This site poses a problem of mixed chemistry. Its helices and loops set nonpolar side chains among serines, threonines, glutamines and arginines, so a binder has to bury greasy surface without stranding polar groups away from water. The target is a STAS/SEC14 domain-containing protein from Bacillota, and the binder is a 76-residue helical miniprotein. All structures and outcomes here are computed predictions, and none has been tested by experiment.

Target sequence: MATTHGTFTMTLDSTKKVMIAFAEGLFDMDQGNAFCKAFMESARKASAYKDYSLIIDVKGVRPTSPEVQQALGQAMALYASKDFTFKKRFMTKLASAITQSQVVRLSKNVPGFSDCVTFVDTKEEALSKI

Starting binder: SRRAAERAQVEELLRLGRNERRSKGVSDAEVDAAIDSFYAQFDGSEFANDAEFNAFLDYVVLKMQQLIIKQEEANQ

Co-folded model of the target and the binder:
């Protein structure tokens, strides 16, 4: 099986009025920082339209280090940030049950996360709820 | 009690990862040794607050994921 080095894309879909932040693979801190920077740039653009929803599609992401695990909370703060305007916000559950348990635990310490970000099983589920 | 609830969370965390570990072929011996070590560390510790206990849970997650990643690399 090929190495699943972390990768990500940001997509703005003007037909569906959605920003999709997609990531997968083994993330280290450099990749995590690049993702967060790209996310902020894309979210700022999407927010200008006022009518976009946000889908965080991270089902396949695998953190590789204690630093990356610690940064998960910071990423979730970006997803819930009131600096960006989104009608609805969704985050896919991670495929790893043990990591998803960690994500849920961390999300309880992110102000406003549970009020504005909804966990879904797949990107398709999120799209059906926009 | 708080200690009983903490122990139950560790047990549930280890249970959640069982299917993934088995599907990747992580040896029972490595899993058992890691689990024994987690319980020994839990039994030998007293967590002053939720943040200390959460750090222990983060450590458990990290070590279990490292076992899976190591096994995936060996399978290639």

Every substitution is made in the binder and compared with the parent sequence, meaning the best design so far.

## Round 1: positions 20, 62 and 69

E20->H/L62->T/I69->Y changes three contacts. Binder E20, in helix 1, hydrogen-bonds to target S96. In helix 3, binder L62 rests against target S65, P66 and Q69, and binder I69 against target L26.

With these substitutions present, the binder's hold is predicted to loosen greatly. No reliable pose emerges, and the loss cannot be assigned to any one change. The starting binder remains the parent.

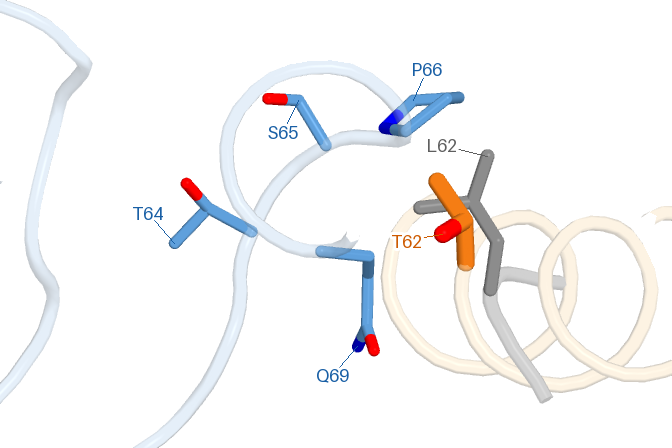
L62->T beside target T64, S65, P66 and Q69, with the old side chain gray, the new one orange and target residues blue. Here and below, any dashes link polar atoms that lie close in one sampled model; some don't hold up in repeat predictions, and the text doesn't count them.

## Round 2: position 58

D58->S shortens a helix 3 residue that hydrogen-bonds to target Q102 and forms a salt bridge with target R105.

Once it is made, the binder is expected to grip more loosely than the parent. Serine keeps the bond to Q102 but has no charge to offer R105, which probably explains the loss. D58 stays.

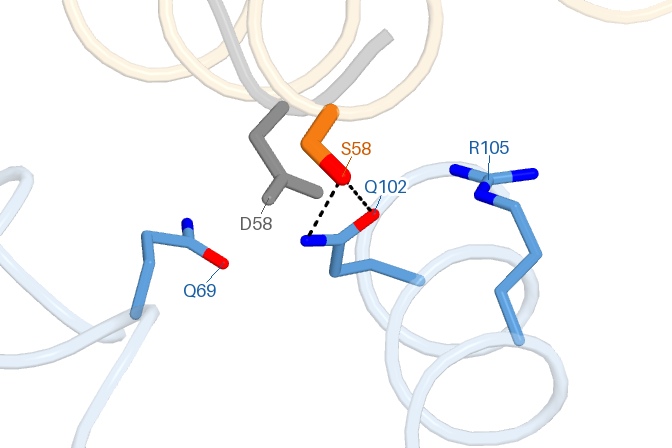
D58->S with target Q69, Q102 and R105.

## Round 3: position 13

L13->F puts an aromatic ring in helix 1, where leucine lies against target I98.

According to the model, binding decreases sharply, and the complex has no dependable arrangement. Both side chains are hydrophobic, so shape is the likely problem: the rigid ring may not fit where leucine does. L13 is kept.

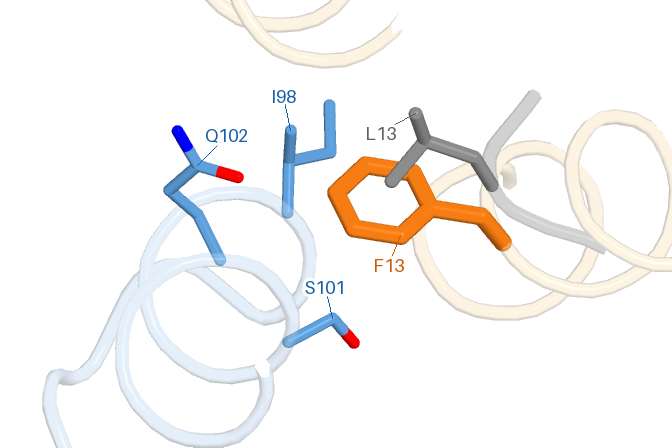
L13->F with target I98, S101 and Q102.

## Round 4: position 20

E20->Q swaps the carboxylate that hydrogen-bonds to target S96 for an amide.

With glutamine in place, the binder is predicted to bind far worse and cannot be positioned with confidence. The two residues are nearly the same size, which suggests that this spot needs glutamate's charge or its two accepting oxygens. The parent is unchanged.

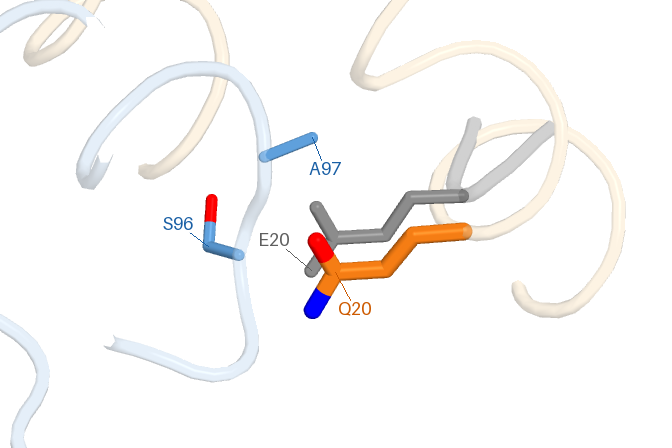
E20->Q laid onto the parent's pose, with target S96 and A97.

## Round 5: position 57

L57->V trims a helix 3 residue that leans on target R105.

The computed verdict is severe impairment, with no credible bound structure. Arginine has a nonpolar stem that leucine can cover. Valine may fall short of it, and its branching next to the backbone also suits a helix less well. L57 stays.

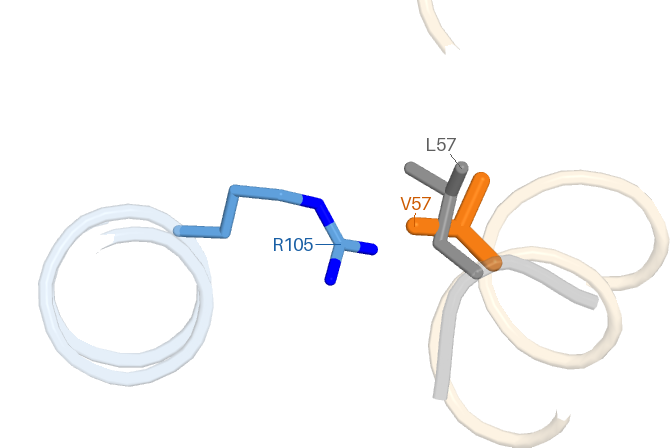
L57->V with target R105.

## Round 6: positions 58, 68 and 72

D58->N/I68->T/E72->F alters helix 3. Binder D58 bonds to target Q102 and R105, I68 grazes target R62, and E72 forms a salt bridge with that same R62.

Given all three, the predicted hold weakens drastically and the pose becomes uncertain. Removing the acidic partners of two target arginines is a plausible cause, though the individual effects cannot be separated. None is adopted.

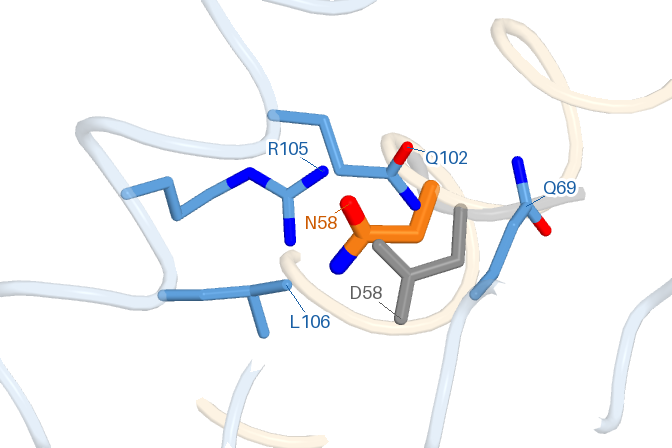
D58->N laid onto the parent's pose, with target Q69, Q102, R105 and L106.

## Round 7: position 65

Q65->W replaces a helix 3 glutamine that hydrogen-bonds to target S96 and T99 and touches target I98.

Once it is made, the modelled grip is far looser than the parent's, with no trustworthy pose. The large indole is probably too bulky for the space beside these residues. The substitution is dropped.

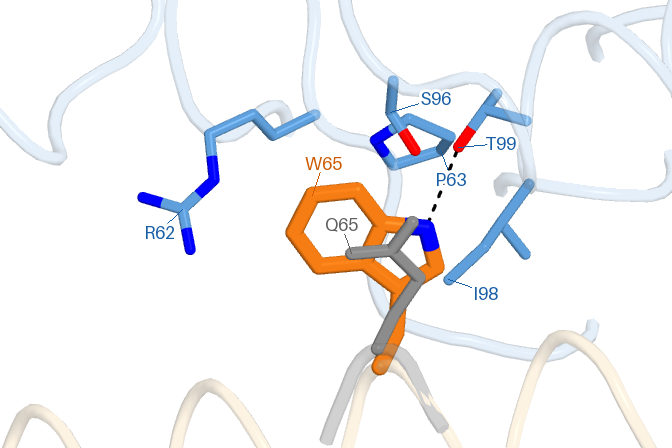
Q65->W with target R62, P63, S96, I98 and T99.

## Round 8: position 61

V61->Q makes a helix 3 position polar where valine fits against target I98 and Q102.

In the model, binding falls steeply and no convincing complex forms. A longer side chain ending in an amide is probably a poor match for a close nonpolar contact with I98. The parent stands.

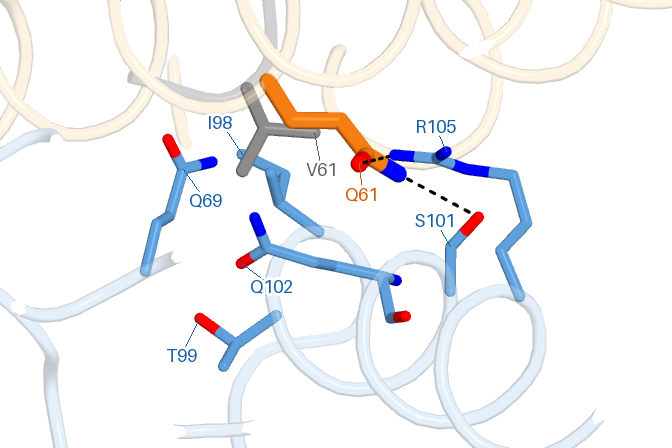
V61->Q with target Q69, I98, T99, S101, Q102 and R105.

## Round 9: position 57

L57->F enlarges the side chain that lies along target R105.

With it in place, the binder is expected to bind worse. Phenylalanine still meets R105, and binder N54 and E20 add contacts with target R105 and S96, but binder V61 leaves target I98. The ring may shift helix 3 slightly. Since both valine and phenylalanine fare worse, leucine seems to have the best-fitting shape of the three, and it stays.

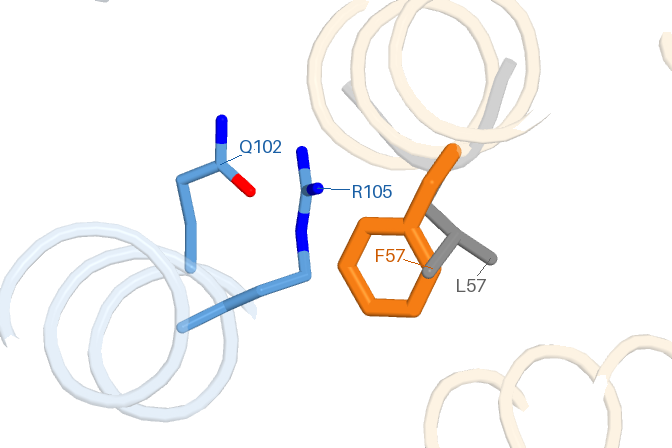
L57->F with target Q102 and R105.

## Round 10: position 65

Q65->L puts an aliphatic side chain in place of the glutamine that bonds to target S96 and T99 and touches target I98.

The predicted verdict is improvement. Leucine gives up both hydrogen bonds and keeps the contact with I98. Binder E20 now also lies against target S96 and I98 and bonds to the backbone of A97, while binder L13 loses I98. A nonpolar residue much smaller than tryptophan seems to suit this space, perhaps letting E20 settle closer. This variant becomes the parent.

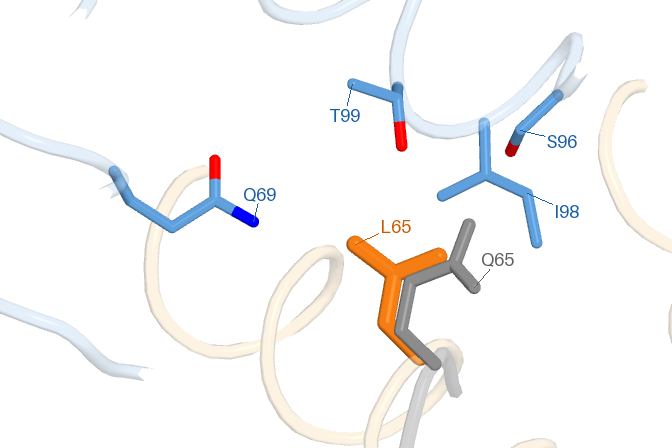
Q65->L with target Q69, S96, I98 and T99.

## Round 11: position 39

Y39->M changes a helix 2 residue that has no lasting contact with the target.

Provided methionine is present, the hold is predicted to tighten. It makes no steady contact either. Binder L13 regains target I98 and binder I69 meets target R62, while binder E20 and V61 lose their packing against I98. These shifts do not clearly explain the gain, which may come from repacking within the binder. M39 is carried forward.

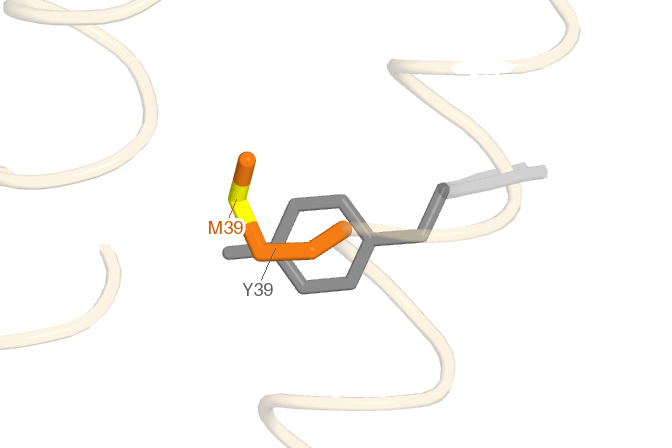
Y39->M with the old binder laid onto the new pose and no target residue near enough to draw.

## Round 12: positions 21, 48 and 61

R21->M/A48->E/V61->I touches three regions. Binder R21, in helix 1, and A48, in a loop, make no persistent target contact, while V61 now touches only target Q102.

Once these are made, the binder is expected to grip more tightly than the parent. I61 reaches both I98 and Q102, whereas M21 and E48 form no steady contacts. Binder N54 gains packing with target R105, and the D58 contact with target Q69 now includes a backbone hydrogen bond. Binder L16 loses target A97, and binder I69 loses target R62. Isoleucine's extra carbon may fill a gap, but no variant isolates its effect. All three enter the parent.

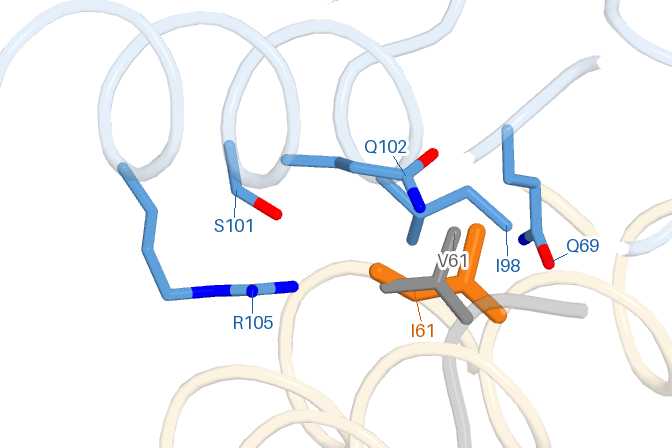
V61->I with target Q69, I98, S101, Q102 and R105.

## Round 13: position 61

I61->P places proline within helix 3, at the residue spanning target I98 and Q102.

According to the model, binding decreases greatly. Proline still touches both, and binder E20 gains packing with I98, but binder L13, N54 and L65 lose target I98, R105 and P63, respectively. Proline lacks the backbone NH that a helix needs, so distortion probably spreads along the interface. I61 stays.

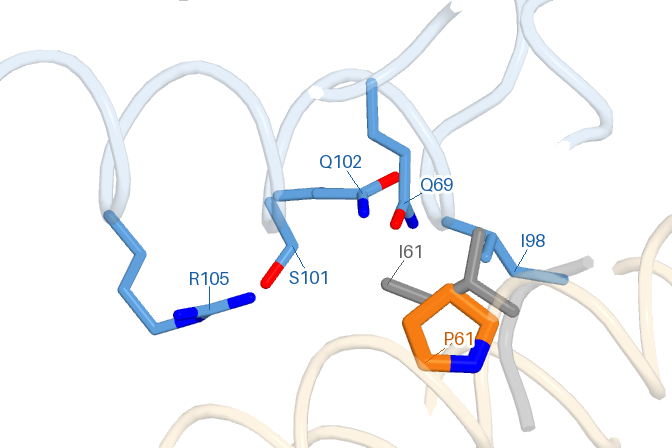
I61->P with target Q69, I98, S101, Q102 and R105.

## Round 14: position 20

E20->S shortens a residue that now sits against target S96 and hydrogen-bonds to it and to the backbone of A97 and I98.

With serine in place, predicted binding is far worse. It only brushes A97 and I98, and binder D58, I61 and L62 each lose a contact. Serine appears to lack reach, while glutamine had the reach without the carboxylate, so both probably matter. E20 is retained.

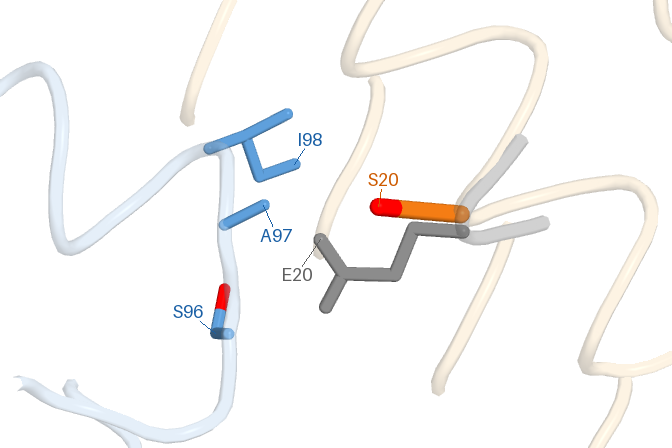
E20->S with target S96, A97 and I98.

## Round 15: position 68

I68->A cuts back a helix 3 residue that only skims target R62 and I98.

The computed verdict is essentially no change. Alanine makes no steady contact. Binder L62 loses target T64 and binder L65 loses target P63, while E20 gains packing with I98. The isoleucine apparently contributes little from the rim of the interface. With no gain, the parent keeps I68.

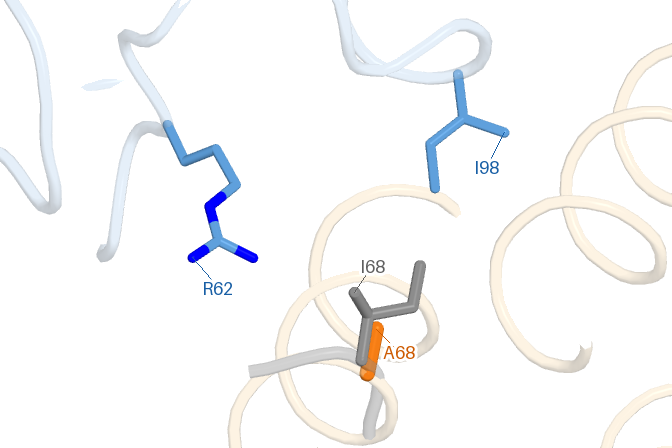
I68->A with target R62 and I98.

## Round 16: position 17

G17->T adds a side chain in helix 1, where glycine lightly touches target I98.

With threonine present, the hold is predicted to loosen greatly. T17 makes a fuller contact with I98, but binder M64 loses that residue, binder L65 loses target P63, and D58 loses its backbone bond with target Q69. Glycine probably leaves room for I98, and filling that room displaces helix 3. G17 stays.

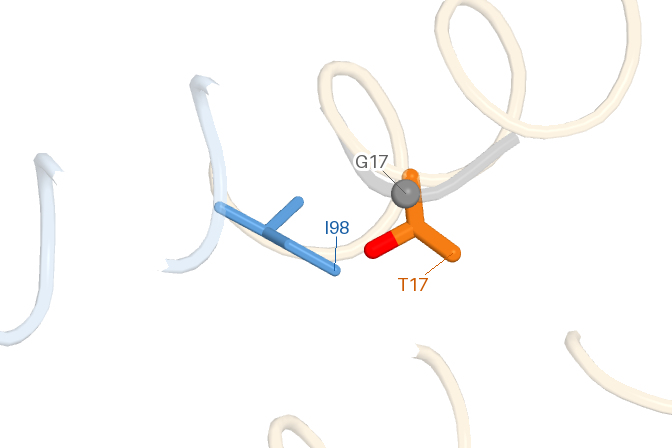
G17->T with target I98.

## Round 17: positions 13, 20 and 61

L13->I/E20->A/I61->Y changes three binder residues around target I98. L13 lies against it, E20 bonds to the S96 to I98 stretch, and I61 touches I98 and Q102.

Once these are made, the modelled grip is much looser, and no reliable pose is found. Losing the carboxylate could suffice, judging by rounds 4 and 14, though tyrosine may also crowd I98. The parent is unchanged.

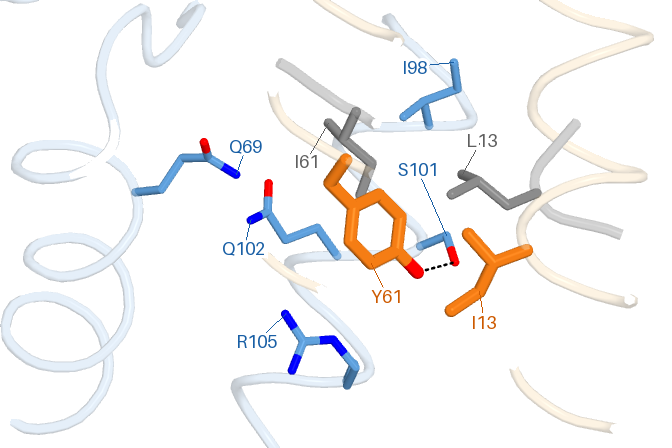
I61->Y and L13->I with target Q69, I98, S101, Q102 and R105.

## Round 18: positions 20, 61 and 72

E20->L/I61->Q/E72->W replaces the binder's hydrogen bonds to target S96, A97 and I98, its contact spanning I98 and Q102, and its salt bridge with target R62.

In the model, binding drops sharply and the binder's placement is unresolved. Leucine cannot make glutamate's hydrogen bonds, and glutamine at 61 already fared badly alone, so the effect of W72 is unknown. The set is discarded.

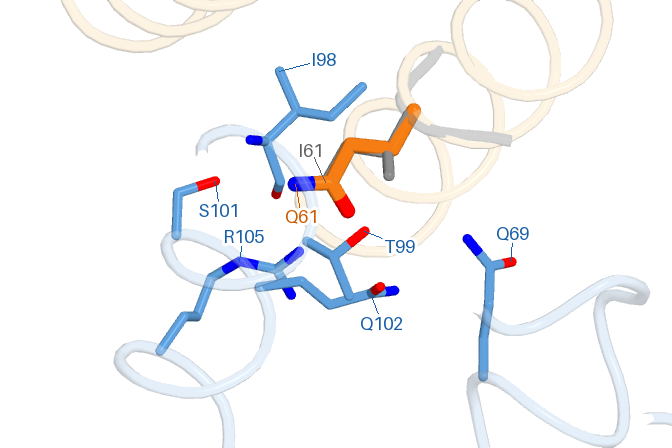
I61->Q laid onto the parent's pose, with target Q69, I98, T99, S101, Q102 and R105.

## What the target wants

The best design is the round 12 variant, which carries R21->M/Y39->M/A48->E/V61->I/Q65->L. It is predicted to bind far better than the starting binder, and its interface is modelled with confidence.

Final binder: SRRAAERAQVEELLRLGRNEMRSKGVSDAEVDAAIDSFMAQFDGSEFENDAEFNAFLDYVILKMLQLIIKQEEANQ

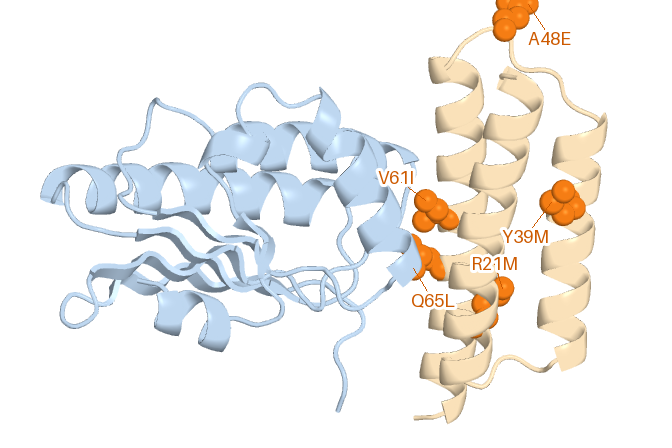
The final complex, with the target pale blue, the binder pale orange and side chains that differ from the start as orange spheres.

The predictions favor a close aliphatic cradle around target I98, built from binder L13, I61, M64 and L65, with glycine at 17 leaving room. Beside it, binder position 20 is best as glutamate, bonding to target S96 and the backbone of A97 and I98. Target R105 is best served by an acid at binder 58, which also bonds to target Q102, and by leucine at 57.

Binder L62 covers target T64, S65, P66 and Q69, binder I69 meets target L26, and binder E72 pairs with target R62. These three are changed only in combinations, so their individual worth is uncertain. Position 68 tolerates alanine, and methionine at 39 is favored despite making no steady contact.

The predictions argue against the aromatic rings tried at 13, 57 and 65, valine at 57, glutamine or proline at 61, threonine at 17, and removing the negative charge at 20 or 58.